# Designing a minibinder against a DUF3231 family protein

The target is a DUF3231 family protein from Ectobacillus.

Target sequence: MLPIETDYIDSKKYLSGSNPFSNPRPLNAIEISHLYMNIQTNYIGAKLATSFAQTSQTLRVQEYMLQGKELSNKHVKIFSSALVDNDTIVPGSPDVCITYSTTSIFSDKLMMFHMSFLGAAGIGNYETAAAASQRNDLVLSYERLSLEIAKYAKDDAYLMLQNNWLEQPPGTKDKDKLAKEKE

Starting binder: MTVQEARDRVSRMNDEEAIDFIFYLFKQAREARERAREGGEPNEDGLTPQEYAELISAAAQQFLLQLLRRNLQ

Predicted complex (target, then binder):
């Protein structure tokens, strides 16, 4: 077995389209950094969504939080797999007891606001990571997963609208109602 | 559509229309990124598909955060 043949076979296999979306090179430092950051933010998101599901006041918000937990865990698995395939140490779940200690006092409205902020930040983080990535598989993954976050965030916004948690300025309908009642 | 045109339009929308429009802008940004990978030409304003995607996505994120923040004050 010759080192040159092994190198050629490995390069050829990587470039031959056995993974048509892969870039043939290992992850660079910028790509690793974005994967680490996005894993950590999704771990935090999953822990927060889990706690919100345990403490939410309505079934509808609880179901939404369980969906967020599953979404975050899915994204952790996908990003972690990219690091494993690169023989890079995957960050574990942060030792974060902070998230568990505070959510029992959150209203459903405040829970939904937090998930909305996480969703908006997640879309931005994935788009930044995609733009910074040179491997085609990472770019496609970030873009696909950003759509999943966008769908989740859109559902958040509609749930808040349905519960009248988005009234700013106090809705036009609310002003008309108050005018008729002559405060 | 330009970012300023999008801002002008969203300012006249009710909340339901704004939600739909914001997420339409996110979709437009994603489609533009796909065109960028395929080597798309600059638009009529001289923006490459990648530049357009970045501007529209940033605008959509800002509009969403503004919509959400109104209920924190």
């Amino acid at each position: 077995m010759l080192p040159i043949e092994t190198d050629y076979i490995d390069s050829k296999k990587y470039l031959s389209g056995s993974n048509p979306f892969s870039n043939p090179r290992p992850l660079n430092a910028i790509e690793i950094s974005h994967l680490y950051m996005n894993i950590q933010t999704n771990y935090i998101g999953a822990k927060l969504a889990t706690s919100f599901a345990q403490t939410s006041q309505t079934l509808r918000v609880q179901e939404y939080m369980l969906q967020g937990k599953e979404l975050s865990n899915k994204h952790v698995k996908i990003f972690s797999s990219a690091l494993v395939d690169n023989d890079t140490i995957v960050p574990g779940s942060p030792d974060v007891c902070i998230t568990y200690s505070t959510t029992s006092i959150f209203s459903d409205k405040l829970m939904m606001f937090h998930m909305s902020f996480l969703g908006a930040a997640g879309i931005g983080n994935y788009e930044t990571a995609a733009a910074a990535s040179q491997r085609n598989d990472l770019v496609l993954s970030y873009e696909r997963l950003s759509l999943e976050i966008a769908k989740y965030a859109k559902d958040d916004a509609y749930l808040m609208l349905q519960n009248n948690w988005l009234e700013q300025p106090p809705g036009t309908k609310d002003k008309d109602k108050l005018a008729k009642e002559k405060e | 559509m330009t970012v300023q045109e999008a801002r002008d339009r969203v300012s006249r929308m009710n909340d339901e229309e704004a939600i739909d429009f914001i997420f339409y802008l996110f979709k437009q940004a994603r489609e533009a990124r796909e065109r960028a990978r395929e080597g798309g030409e600059p638009n009529e304003d001289g923006l490459t598909p990648q530049e357009y995607a970045e501007l529209i996505s940033a605008a959509a994120q800002q509009f969403l955060l503004q919509l959400l923040r109104r209920n924190l004050q």

All structures here are computed, and each effect on binding is a judgment drawn from a prediction of the interface, with nothing measured.

## Helix 3 and the charged residues of helix 2

The first mutant carries Q50→L in binder helix 3, where the glutamine only grazes target A131. It is neither a better nor a poorer predicted binder than its parent, the starting design, which stays in place. The leucine finds no lasting partner, probably because the position is too peripheral for a hydrophobic side chain to be buried.

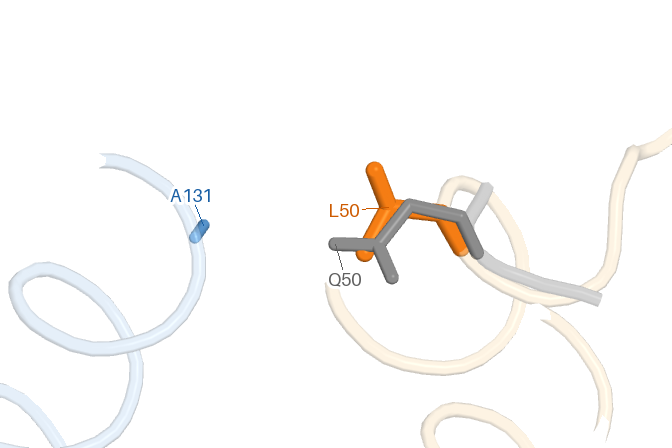
Q50→L near target A131, with the old side chain in gray, the new one in orange and target residues in blue. Throughout, dashed lines are the polar contacts of just the one model drawn; the text follows the consensus of the predictions, so the two can differ.

Next comes R33→D/R37→I/N71→W. In helix 2, R33 forms a salt bridge with target E127 and R37 forms one with E143, while N71 in helix 3 hydrogen-bonds to the backbone of the target loop at W165, L166 and E167. The result is a poorer predicted binder that cannot be placed reliably on the target. Removing positive charges from an acidic patch could explain this, as could replacing a small amide with a bulky ring.

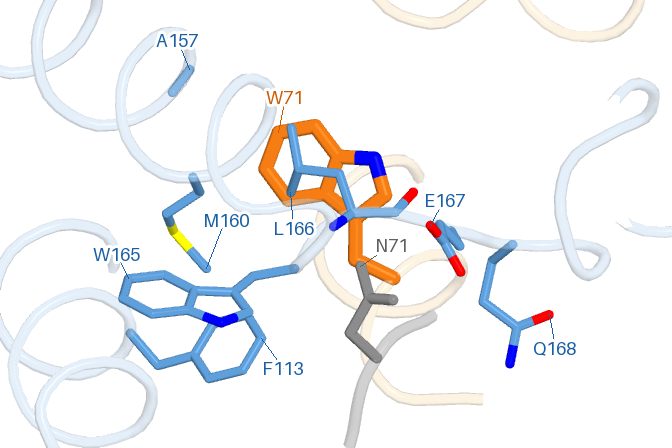
N71→W overlaid on the parent's pose, with target F113, A157, M160 and W165 to Q168.

In E16→K/R30→E/L65→K, the original E16 lies against target Y158 and L161, R30 against L147, and L65 against F117 and A120. This too is a poorer predicted binder, with an uncertain binding position. Lysine may bring charge into a hydrophobic contact, and E30 may be repelled by target E143, but the effects cannot be separated.

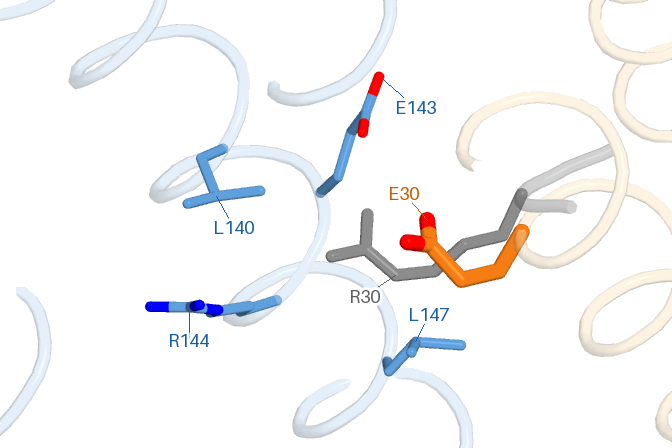
R30→E with target L140, E143, R144 and L147.

## The middle of the interface and its borders

F26→W enlarges a helix 2 aromatic residue that rests on target I123. The mutant is a poorer predicted binder, and no dependable complex emerges. The larger ring may fit badly among the neighbors it has in this parent.

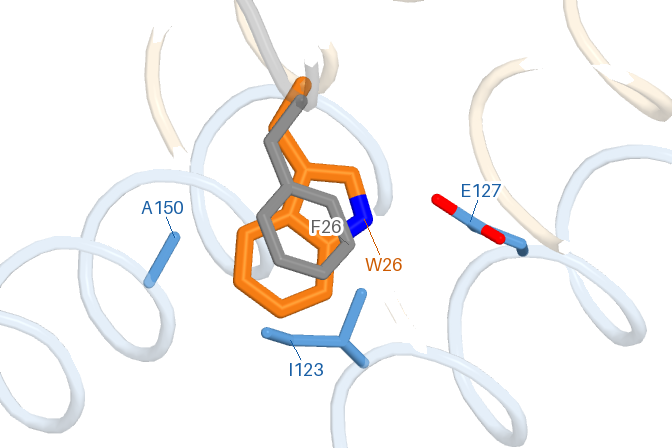
F26→W with target I123, E127 and A150.

Q62→E adds a charge to helix 3 at a residue with no persistent target contact. Predicted binding is essentially unchanged, and the parent is kept. The glutamate also stays clear of the target, which probably explains why it is tolerated.

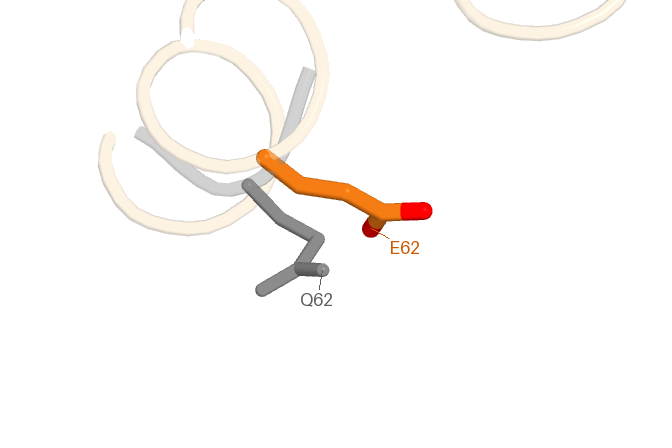
Q62→E, with no target residue near enough to show.

E16→V/R70→S/N71→L alters E16, beside target Y158 and L161, along with R70, which brushes L166 and Q168, and N71, which bonds to the loop backbone. The combination makes a poorer predicted binder whose placement is unresolved. Leucine cannot make the side-chain hydrogen bonds of asparagine. That suggests a role for N71, although it never changes alone.

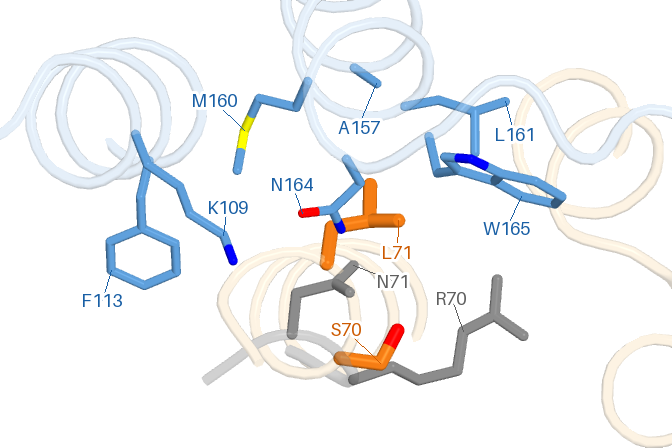
N71→L and R70→S with target K109, F113, A157, M160, L161, N164 and W165.

A6→L/F26→W/L64→F spans the three binder helices. A6 makes no regular target contact, F26 meets I123, and L64 only just reaches A120. This mutant is a better predicted binder and becomes the parent.

W26 keeps the contact with I123, F64 settles against target S116 and A120, and L6 stays away from the target. Binder R70 gains a contact with P169, while R30, R37 and L65 loosen from L147, L140 and A120, respectively. Small target side chains such as serine and alanine leave room that a phenyl ring can plausibly fill. Since F26→W is unfavorable alone, either its companions outweigh it or they create a setting that suits it. No single substitution can take the credit.

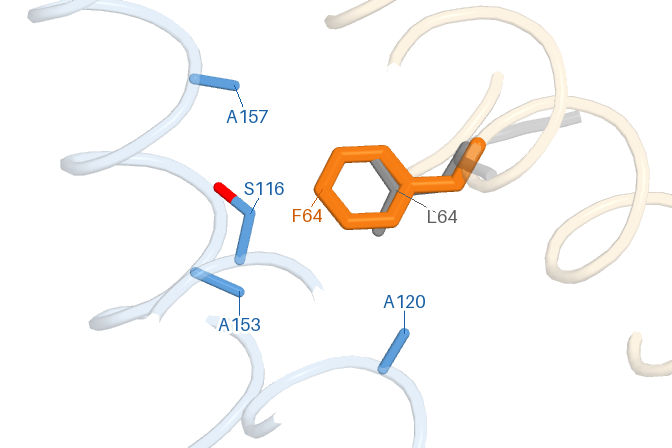
L64→F with target S116, A120, A153 and A157.

S11→F/R30→K/Q61→E is made on this new parent. S11 has no stable target partner, R30 now lightly touches E143 and L147, and Q61 skims A120. A far poorer predicted binder results, with no trustworthy pose. Such light contacts do not explain so large a drop, although E61 may place a charge where it would be partly buried.

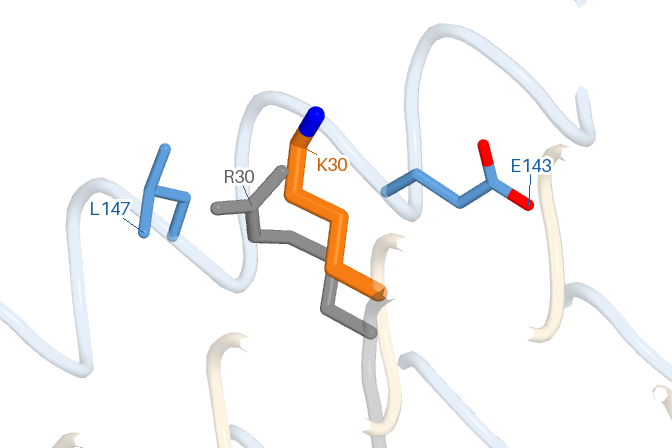
R30→K with target E143 and L147.

## The binder's connecting loop and hydrophobic face

L47→Q changes the loop between binder helices 2 and 3, where the leucine has no sustained contact with the target. The mutant is a far better predicted binder and takes over as parent. Q47 does not engage the target either. Elsewhere, binder N71 gains a backbone hydrogen bond to target K109, and R70 loses P169. These shifts do not readily account for the gain. A polar residue may suit the loop better, helping the binder hold its shape.

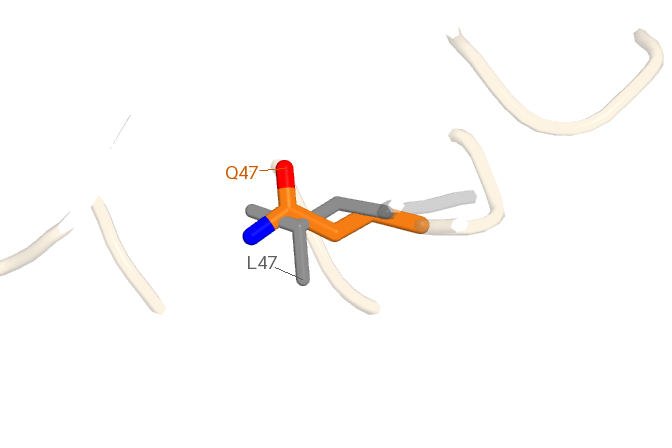
L47→Q, with no target residue within drawing range.

I19→V trims a helix 2 side chain that sits against target A157 and Y158. As a predicted binder it is about level with the parent, so isoleucine stays. Valine keeps A157 and exchanges Y158 for L161, while binder L68 and L72 pick up F117. This hydrophobic patch appears to accept either branched side chain.

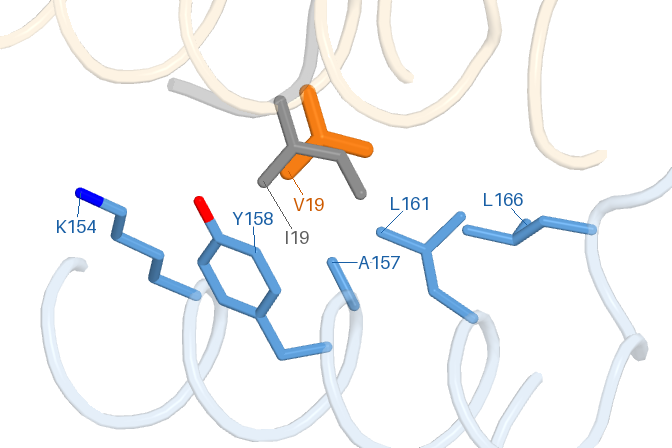
I19→V with target K154, A157, Y158, L161 and L166.

E16→S/F23→R/S57→N involves E16 at target Y158 and L161, F23 lying across A150, A153 and K154, and S57 hydrogen-bonding to E127. It yields a far poorer predicted binder without a well-defined complex. F23→R is a likely contributor, because it puts a positive charge against alanines and beside a lysine. The shortened residue 16 or an altered hydrogen bond at 57 could also matter.

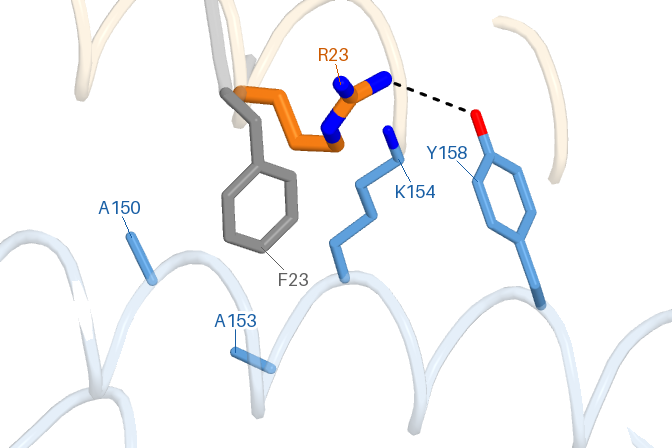
F23→R with target A150, A153, K154 and Y158.

E16→V/L68→K/L72→V again replaces the neighbor of target Y158 and L161, together with L68, which contacts F113 and S116, and L72, which also meets F113. Here too the mutant is a far poorer predicted binder, and its position on the target is unclear. Leucines suit an exposed aromatic ring, so charging one and shortening the other may undo this patch, though E16→V could share the blame.

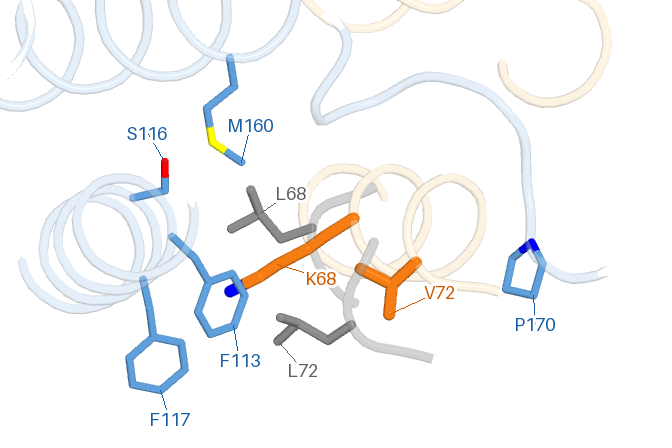
L68→K and L72→V superimposed on the parent's pose, with target F113, S116, F117, M160 and P170.

## The target's loop and the binder surface nearby

D15→A removes a carboxylate at the start of binder helix 2, where it makes glancing contact with target L161, L166 and E167. This gives a far better predicted binder, which becomes the parent.

The alanine itself touches the target only lightly, now including Q168 and P169. The larger changes are nearby: binder A18 meets P170, and L67 meets both P169 and P170. In exchange, binder D20 loses its salt bridge to K154, R30 its contact with E143, and N71 its contact with W165. A reasonable inference is that aspartate was unwelcome beside two leucines and the acidic E167, and that removing it lets the target loop lie against the binder.

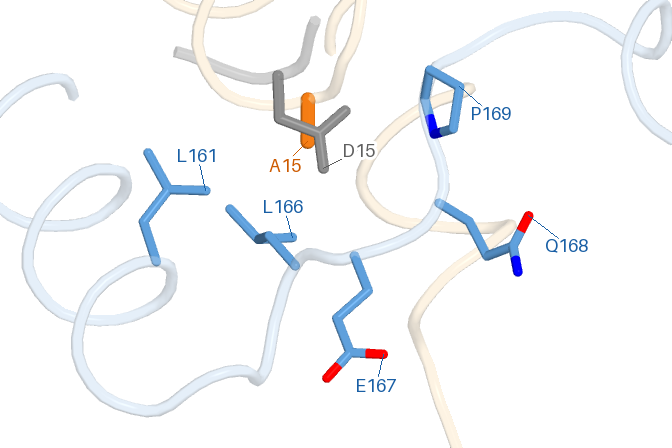
D15→A with target L161, L166, E167, Q168 and P169.

Y24→D replaces a helix 2 tyrosine that has no consistent target contact. The mutant is a comparable predicted binder and is not carried forward. Aspartate makes no contact either, so even this large chemical change seems to go unnoticed by the target.

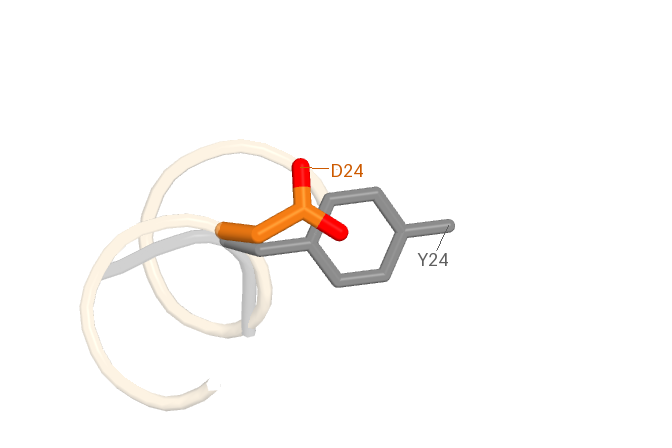
Y24→D, with no target residue close enough to appear.

R70→K changes a helix 3 arginine that now hydrogen-bonds to target Q168 and lies along Q168 and G171. Predicted binding is much the same, and the parent retains arginine. Lysine still rests against Q168 and hydrogen-bonds to the backbone of P169 and G171. Either long, basic side chain seems able to serve this loop.

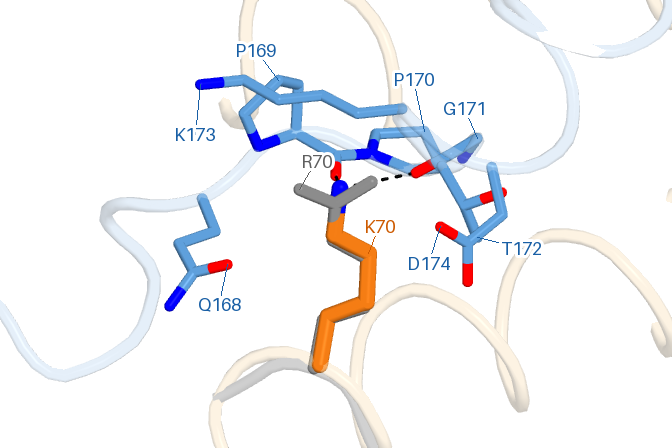
R70→K with the target residues from Q168 to D174.

## What the target wants from a binder

The best design carries A6→L/D15→A/F26→W/L47→Q/L64→F. It is a far better predicted binder than the starting design, and its interface is modelled with confidence.

Final binder: MTVQELRDRVSRMNAEEAIDFIFYLWKQAREARERAREGGEPNEDGQTPQEYAELISAAAQQFFLQLLRRNLQ

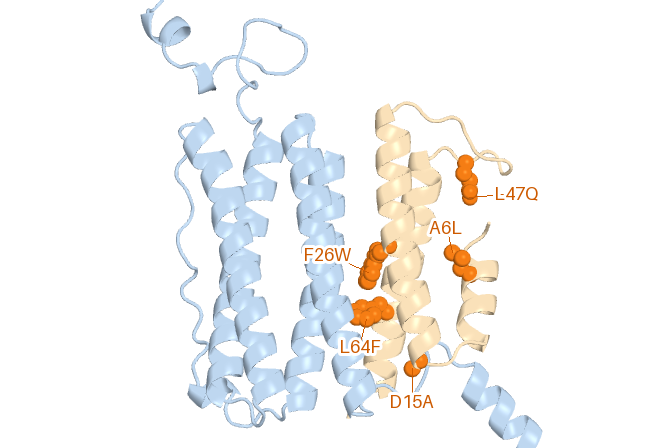
The final complex, with the target in pale blue, the binder in pale orange and the side chains that differ from the start as orange spheres.

The predictions favor a hydrophobic face built from binder helices 2 and 3. Aromatic residues cover stretches rich in small side chains: F23 over target A150 and A153, and F64 over S116 and A120. W26 meets A120 and I123, but tryptophan is supported only together with L6 and F64. Isoleucine or valine at binder position 19 suits target A157, and L65, L68 and L72 cover the F113 and F117 patch.

Around that face, the favored designs keep R33 and R37 opposite the acidic target residues E127 and E143, with S57 also bonding to E127. They retain E16 against Y158 and L161, and R30 against L147. Support for these residues comes from their contacts and from combined substitutions, so their individual importance is uncertain.

At the target loop, the predictions favor alanine over aspartate at binder position 15, nonpolar A18 and L67 against the prolines, arginine or lysine at 70, and N71 to bond with the backbone. Away from the target, glutamine is strongly favored over leucine at 47, while the changes tried at 24, 50 and 62 make little difference.

The computed outcomes argue against an acidic residue at position 15 and, less directly, against adding charge to the hydrophobic face, removing the arginines from the acidic patch, or giving up the amide of N71.